Researcher: The target is an orphan protein from bacteria, with this sequence: MNTLEINQKKVIETKALLLDIIKEPSRFKEDDRLRPALKSQNGLAKYTNIERGIASCTLNTLKSASEPLLVRGFTELDELRNSAKDTIESAILGDKATKSTRTGLRNKIDKLEAQLSTMQKSDFLLTVLITELRGELKKMAHSSDSSELRRAEYHRINRIIEAKLSYTLHGKT
The starting binder is a nanobody: QVQLVESGGALVQPGGSLRLSCAASGFSIRFFAMRWYRQAPGKEREWVAGMAGFDGSTSYEDSVKGRFTISRDDARNTVYLQMNSLKPEDTAVYYCNVKISGSYWGQGTQVTVSS

Backbone model:
């Protein structure tokens, strides 16, 4: 199997695994290899599972291999990773919370607060990008550069913004 | 060379149906996520529906769920968008999209839903 096929199988089978976890988290609560894989994007990239055909790769490889295969690219895979992590954690905490409803509600609050923090970070990043774009628009409006130079600068700036949106903010638009 | 050609856009009455086609060449659609977007006048291009490469799993924008269905014919290398219960809000140019090493778009096909 060549490198392209290995990376394609990594994406496909990682997606399938994450969906299996979301569907039946009790089957995965005691799989110690999954915790590092679900904890971070890099952990997911490094995760191996020979039985499923999941090989380790770099995070950049996982991101680039996801883009042509998944409708929403790596953003889709990362959302599944977070959902799988949350679902397993809730199943574990749900077992403990059968002893205390107050504790169960606290755990839900903690989960929702973490989700809110992630959304606030995304909103901050978008605000920074918008501010940067407004600055570049003002420079363009006051520029005495030729039309050709302004067009070249537009393309340079746009490539930078697309890269930032692709890696961190794609799912918000 | 990668090309996408949309067809099937028409003028239809509210409640009507249309099937859009996206004929692909230069790559096999089976192996790549295929997407439909639309752009209404004065609005930004928005995602409508998608089908993942390989497993063919589908996803839809909320306003079209239950009304639109994405499908593909691997032998004809063609993606379809079946649009039912059409509303005036569905009026737009519809675009087919694929990402390989870069992003590729078709020319678009106009769908107009009007009495």
């Amino acid at each position: 199997m060549n490198t392209l096929e290995i990376n394609q199988k990594k994406v496909i089978e990682t997606k399938a695994l994450l969906l299996d976890i979301i569907k039946e988290p009790s089957r995965f609560k005691e799989d110690d290899r999954l915790r590092p894989a679900l904890k971070s994007q890099n952990g997911l990239a490094k995760y191996t599972n020979i039985e499923r055909g999941i090989a380790s790769c770099t995070l950049n490889t996982l991101k680039s291999a996801s883009e042509p295969l998944l409708v929403r690219g790596f953003t889709e895979l990362d959302e599944l990773r977070n959902s799988a992590k949350d679902t397993i954690e809730s199943a574990i905490l749900g077992d403990k919370a059968t002893k205390s409803t107050r504790t169960g509600l606290r755990n839900k609050i903690d989960k929702l607060e973490a989700q809110l923090s992630t959304m606030q970070k995304s909103d901050f990043l978008l605000t920074v990008l918008i501010t940067e774009l407004r600055g570049e628009l003002k420079k363009m409006a006051h520029s005495s550069d030729s039309s050709e130079l302004r067009r070249a600068e537009y393309h340079r700036i746009n490539r930078i913004i697309e890269a930032k949106l692709s890696y961190t903010l794609h799912g918000k638009t | 060379q990668v090309q996408l050609v949309e067809s099937g856009g028409a003028l239809v009455q509210p409640g009507g149906s249309l099937r859009l086609s996206c004929a692909a060449s230069g790559f096999s659609i089976r192996f790549f996520a295929m997407r439909w977007y639309r752009q209404a006048p004065g609005k930004e291009r928005e995602w409508v529906a998608g089908m993942a490469g390989f497993d063919g799993s589908t996803s839809y924008e909320d306003s079209v769920k239950g009304r639109f269905t994405i499908s593909r014919d691997d032998a004809r290398n063609t993606v379809y968008l079946q649009m039912n219960s059409l509303k005036p809000e569905d009026t737009a140019v519809y675009y087919c999209n694929v990402k390989i090493s870069g992003s590729y778009w078709g020319q678009g096909t106009q769908v107009t839903v009007s009495s």
Modeller: Every structure and every verdict on binding here comes out of structure prediction; nothing has been measured at the bench.

Researcher: Take the first design, with two swaps: Ala33 to Leu in CDR1 and Ala52 to Leu in CDR2. What do the alanines do beforehand?
Modeller: Numbering simply runs along each chain. The binder's Ala33 shares a backbone-to-backbone hydrogen bond with the target's Pro68 and packs against the target's Leu69, Leu70 and Val71. Ala52 only grazes the target's Lys15, Leu69 and Val71. The pair is predicted to be harmful, so the starting binder remains the best design so far. The modelled nanobody settles elsewhere, with both leucines against the target's Gln120 and Phe124. Perhaps the larger side chains no longer fit the original site, but the two swaps can't be separated.

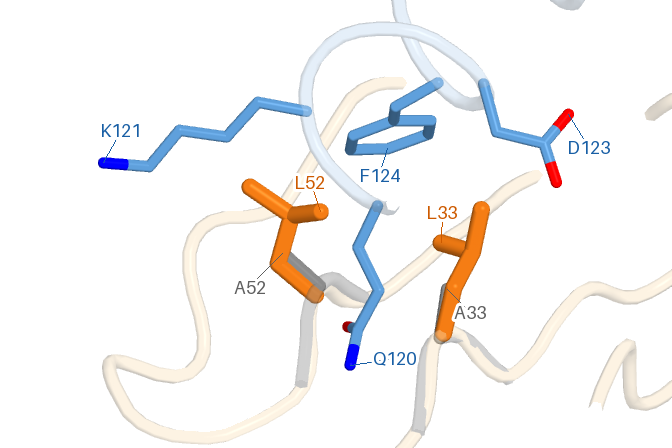
Ala33 to Leu and Ala52 to Leu, with old side chains in gray, new ones in orange and the target's Gln120, Lys121, Asp123 and Phe124 in blue. In every panel, a dashed line is a polar contact in that particular model; the text counts only contacts that most of the models share.

Researcher: Now Ala52 to Glu together with Gly53 to Ala, both in CDR2. What changes?
Modeller: Ala52 starts with only those light touches, while Gly53 has a backbone-to-backbone hydrogen bond with the target's Leu69. This design is predicted to be helpful, and both swaps carry forward. Glu52 now forms a salt bridge with the target's Lys15, packs on Leu70 and Val71, and hydrogen-bonds to the backbone of Val71. Ala53 keeps the bond to Leu69 and adds some packing. A negative side chain beside a lysine is a likely reason, even with the target's like-charged Glu76 close by, though Ala53 may contribute too.

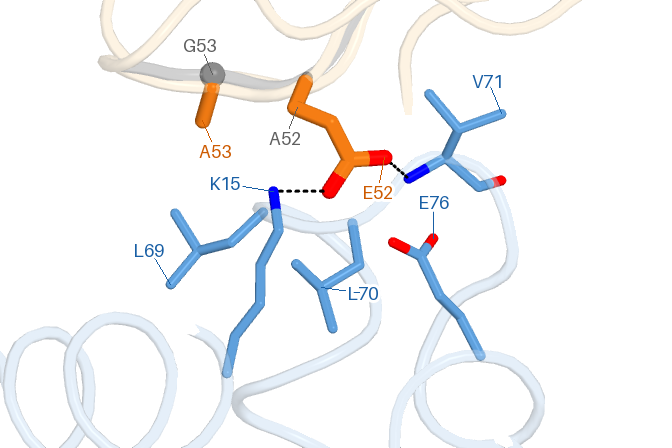
Ala52 to Glu and Gly53 to Ala, shown with the target's Lys15, Leu69, Leu70, Val71 and Glu76.

Researcher: Further along CDR2, what about Ser57 to Gly with Thr58 to Asn?
Modeller: Ser57 lightly touches the target's Lys15 and His170, and Thr58 has no steady contact. Together the swaps are predicted to be strongly harmful, and they are dropped. Neither new residue holds the target, and the pose shifts. Binder residues that weren't swapped suffer as well: Glu52 loses its hold on Val71, and Asp55 loses its salt bridge with Lys15. Glycine's flexibility might unsettle the loop, but that is only a guess, and Asn58 came along with it.

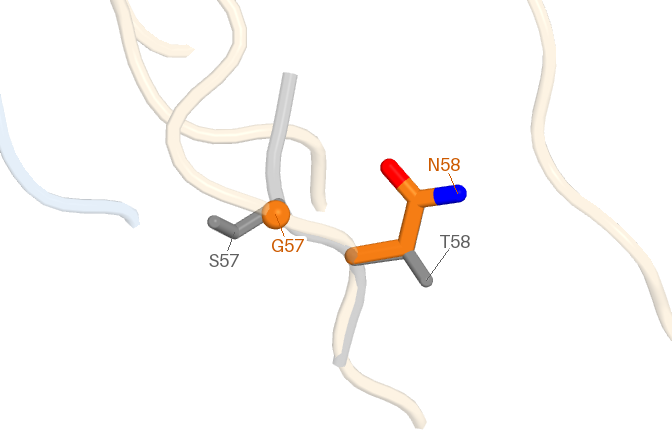
Ser57 to Gly and Thr58 to Asn, with no target residue close enough to be drawn.

Researcher: Next, Asp55 to Gln in CDR2 and Lys99 to Tyr in CDR3. Both old residues are charged, aren't they?
Modeller: Yes, and both are paired: the binder's Asp55 with the target's Lys15, and the binder's Lys99 with the target's Glu67. Swapping them together is predicted to be harmful, so the best design so far keeps both. Gln55 merely brushes the target's Lys121. Tyr99 does pack on Glu67 and Pro68, but the pose shifts and Glu52 loses its contacts with Val71. Neutral side chains can't replace two salt bridges, which probably matters here, though the blame can't be divided.

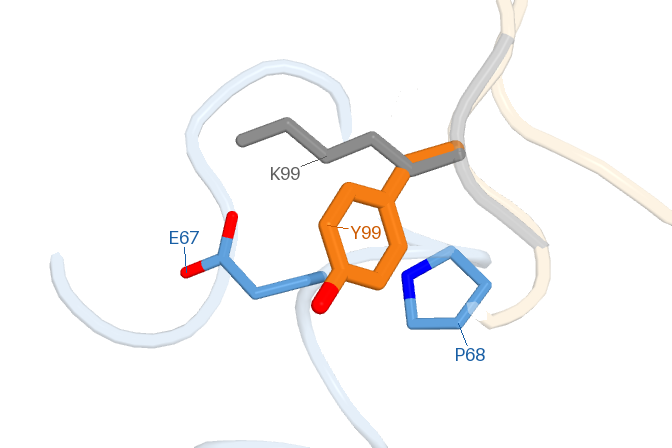
Lys99 to Tyr, shown with the target's Glu67 and Pro68.

Researcher: How does Phe32 to Tyr fare alongside Thr58 to Glu?
Modeller: Phe32, in CDR1, packs on the target's Pro68, and Thr58 still has no steady contact. The design is predicted to be harmless, about level with the best so far, and it isn't adopted. Tyr32 packs on Pro68 just as before, and Glu58 reaches nothing steady. Tyrosine keeps the aromatic ring, which fits with the lack of change.

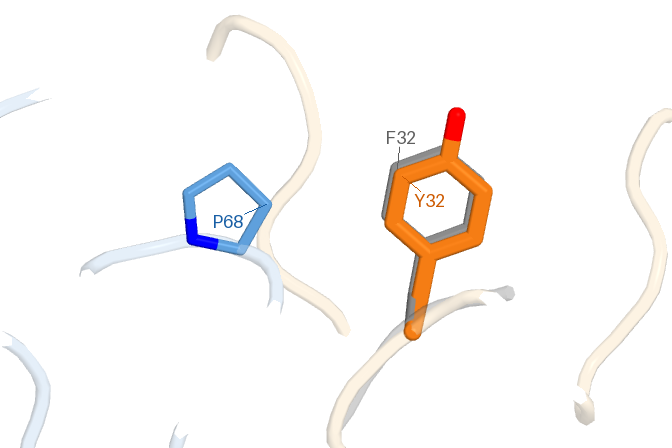
Phe32 to Tyr, shown with the target's Pro68.

Researcher: And a single swap in CDR3, Ile100 to Thr?
Modeller: Ile100 sits at the edge of the contact, just reaching the target's Pro68. Losing it is predicted to be harmless, with no real change either way, and the best design so far stands. Thr100 touches Pro68 equally lightly. A side chain that does so little there probably has little to lose.

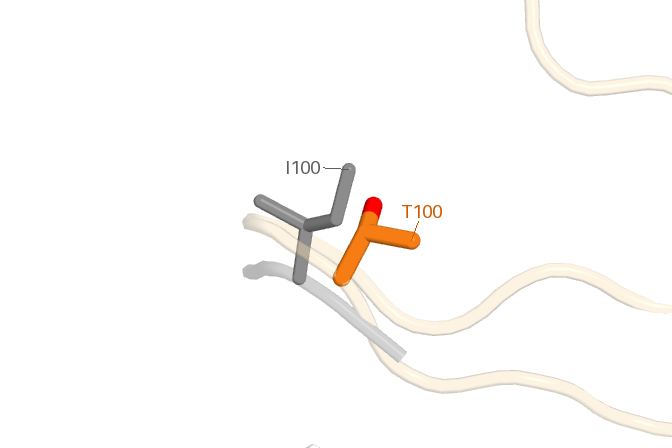
Ile100 to Thr, with no target residue close enough to be drawn.

Researcher: Phe31 to Gly, again alone, removes a whole aromatic ring from CDR1. What was the ring doing?
Modeller: Very little: Phe31 only skims the target's Pro68 and Leu69. The swap is predicted to be helpful, and Gly31 joins the best design so far. Gly31 has the same faint contacts, so they don't explain the gain. All they show is that the ring wasn't gripping much.

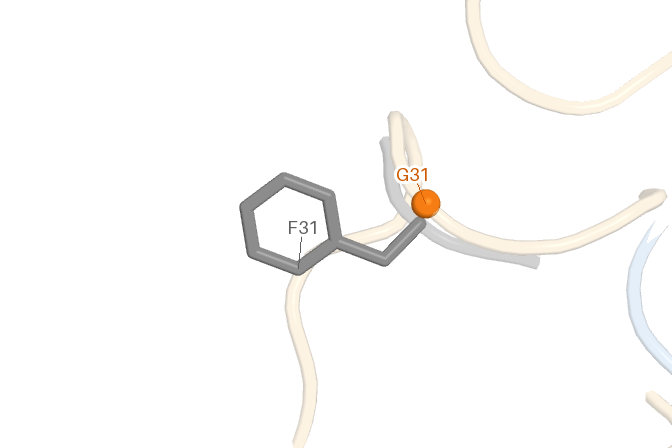
Phe31 to Gly, with no target residue close enough to be drawn.

Researcher: On top of that, consider Phe32 to Leu with Ala53 back to Gly.
Modeller: Before the change, Phe32 packs on the target's Pro68, while Ala53 packs on Leu69 and shares a backbone hydrogen bond with it. The combination is predicted to be helpful, so Leu32 and Gly53 both carry forward. Leu32 still packs on Pro68, one greasy side chain standing in for another. Gly53 loses its steady contact, but the pose shifts and the binder's Phe54 now packs on Leu69. That may compensate, though which swap brings the gain is unclear.

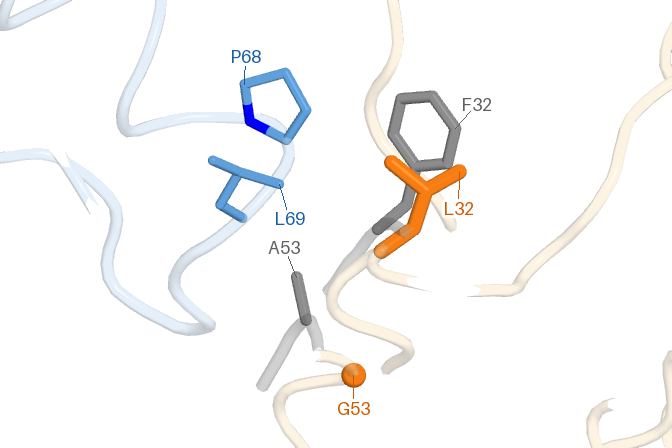
Phe32 to Leu and Ala53 to Gly, shown with the target's Pro68 and Leu69.

Researcher: Back to the acids in CDR2: Glu52 to Gln and Asp55 to Ser.
Modeller: Both acids form salt bridges with the target's Lys15, and Glu52 also holds Leu70 and Val71. Taking away both charges is predicted to be strongly harmful, and the acids stay. The model no longer settles on a trustworthy way of docking, so there are no new contacts to read. Losing both negative partners of Lys15 at once is the likely reason.

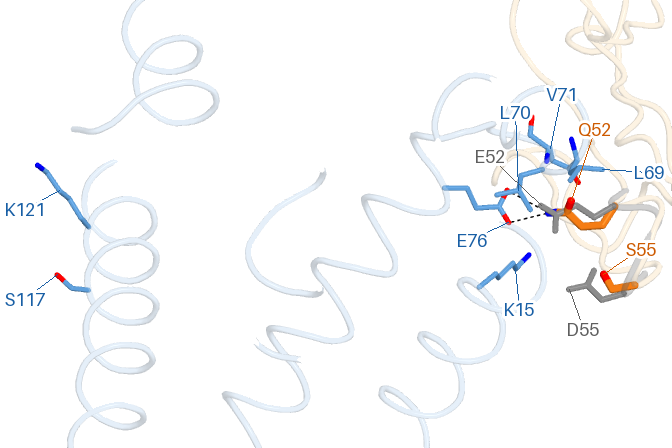
Glu52 to Gln and Asp55 to Ser, shown with target residues including Lys15, Leu69, Leu70, Val71, Glu76, Ser117 and Lys121.

Researcher: Could a large greasy residue do better there? Try Glu52 to Phe, with Ile100 to Val.
Modeller: Glu52 has the same contacts as before, and Ile100 still only grazes Pro68. The design is predicted to be strongly harmful and goes no further. Again the modelled complex is too uncertain to interpret. Phenylalanine can't form a salt bridge with Lys15, which is the probable problem, although Val100 was changed at the same time.

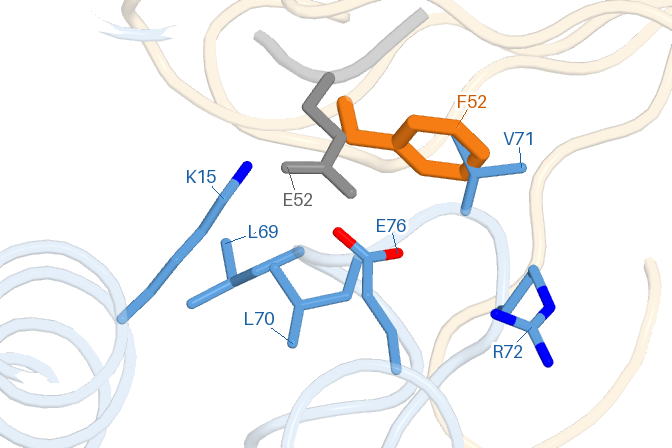
Glu52 to Phe, shown with the target's Lys15, Leu69, Leu70, Val71, Arg72 and Glu76.

Researcher: Then Glu52 to Leu, paired with Phe54 to Tyr?
Modeller: Here Phe54 matters too, since it packs on the target's Ile12, Lys15, Leu69 and Leu70. Once more the swaps are predicted to be harmful, and by a wide margin, so both old residues remain. No reliable pose emerges. Leucine also lacks the charge to pair with Lys15, and Tyr54 puts a polar group into a largely greasy contact. Either could be responsible.

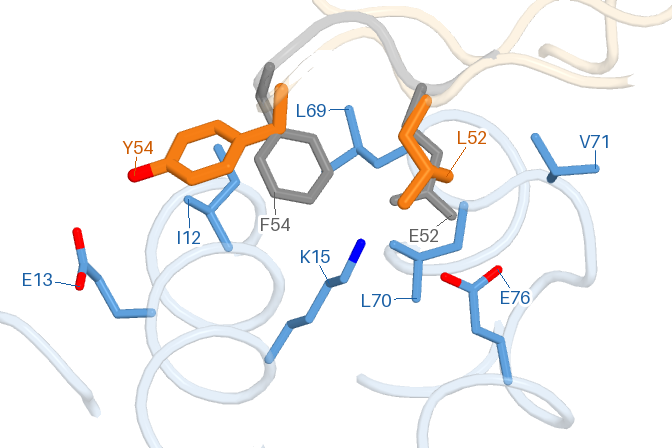
Glu52 to Leu and Phe54 to Tyr, shown with the target's Ile12, Glu13, Lys15, Leu69, Leu70, Val71 and Glu76.

Researcher: Ala33 comes up again, this time as a lone swap to Asn.
Modeller: Ala33 still packs on the target's Leu69, Leu70 and Val71 and keeps its backbone bond with Pro68. Asn33 is predicted to be strongly harmful, and Ala33 stays. The docking becomes unreliable, and because nothing else changed, the loss belongs to this swap. A bigger, polar side chain probably suits that greasy patch poorly.

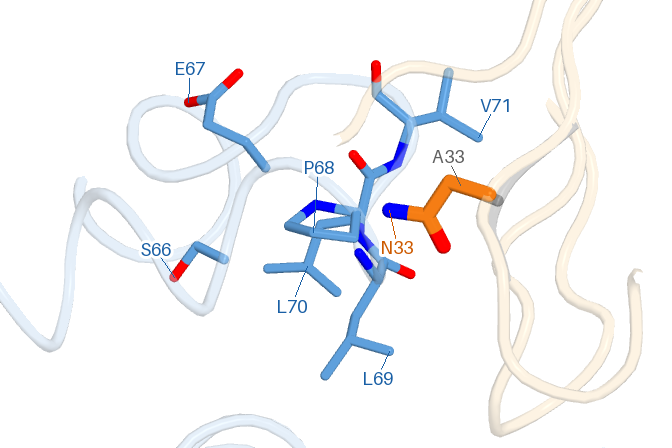
Ala33 to Asn, shown with the target's Ser66, Glu67, Pro68, Leu69, Leu70 and Val71.

Researcher: What about two lysines in CDR2, Gly53 to Lys and Thr58 to Lys?
Modeller: Neither old residue has a steady contact with the target. Even so, the pair is predicted to be severely harmful, and it is set aside. Neither lysine gains a steady contact, so the contacts don't account for the drop. Extra positive charge in a loop that works around the target's Lys15 may be unwelcome, but that is conjecture.

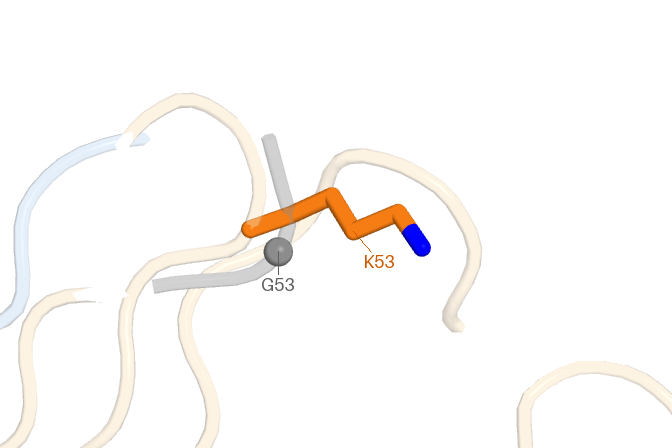
Gly53 to Lys, with no target residue close enough to be drawn.

Researcher: Consider Gly31 back to Phe, plus Arg35 to Ser, both in CDR1.
Modeller: Gly31 only brushes Leu69. Arg35 does far more, hydrogen-bonding to the backbone of the target's Glu67, Leu70 and Val71 and packing on Val71. The design is predicted to be strongly harmful, so Gly31 and Arg35 stay. The pose can't be trusted. Serine is probably too short to replace arginine's several contacts, though Phe31 may add to the damage.

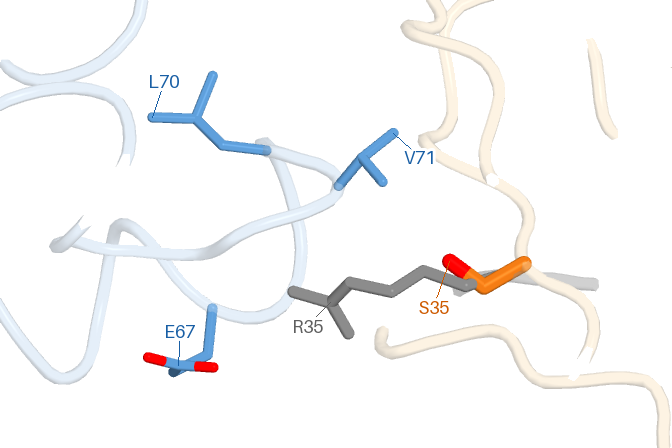
Arg35 to Ser, shown with the target's Glu67, Leu70 and Val71.

Researcher: And Gly31 to Phe with Lys99 to Ala?
Modeller: Lys99 packs on the target's Glu67 and forms a salt bridge with it. Swapping both residues is predicted to be harmful, again to a large degree, and neither is kept. Phe31 touches Leu69 as lightly as Gly31 did. Ala99 still packs on Glu67 but has no charge to pair with it, the likeliest reason, with Phe31 as a possible accomplice.

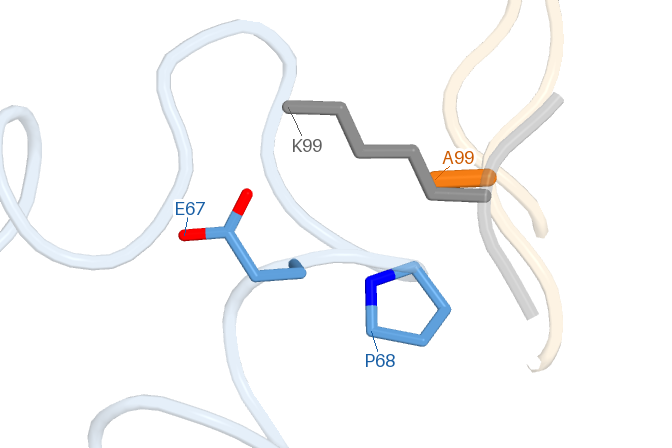
Lys99 to Ala, shown with the target's Glu67 and Pro68.

Researcher: So which design ends up on top?
Modeller: The one carrying Gly31, Leu32 and Glu52, with Gly53 as it was at the start. It is predicted to be far better than the starting binder, with a confident modelled interface: QVQLVESGGALVQPGGSLRLSCAASGFSIRGLAMRWYRQAPGKEREWVAGMEGFDGSTSYEDSVKGRFTISRDDARNTVYLQMNSLKPEDTAVYYCNVKISGSYWGQGTQVTVSS

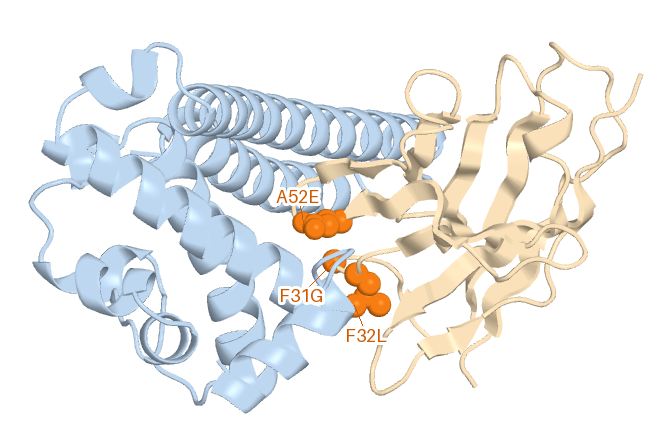
The whole complex, with the target in pale blue, the binder in pale orange and the side chains that differ from the start as orange spheres.

Researcher: What does this target seem to want from a binder?
Modeller: The predictions favor a small, greasy contact framed by charges. Position 33 should stay small and nonpolar against Leu69, Leu70 and Val71: Asn fails there alone, and Leu fails in company. Position 32 wants a greasy side chain on Pro68, and Phe, Tyr and Leu all keep that contact. Arg35 looks valuable for its bonds to the target's backbone, though it was tested only alongside Phe31.

Opposite Lys15, the predictions favor acids at 52 and 55. Gln, Phe and Leu at 52 all fare badly, but always with a second swap. Lys99 is favored as the partner for Glu67, since neither Tyr nor Ala keeps the salt bridge, with the same caveat. Phe54 offers broad greasy packing, and Trp47 packs on Val71 but was never varied.

At 31, glycine is favored over phenylalanine, for reasons the contacts don't show. Position 100 tolerates Thr. Around 53, 57 and 58, caution is wise: the lysine pair and the Gly57 and Asn58 pair both look costly, even where direct contact is slight.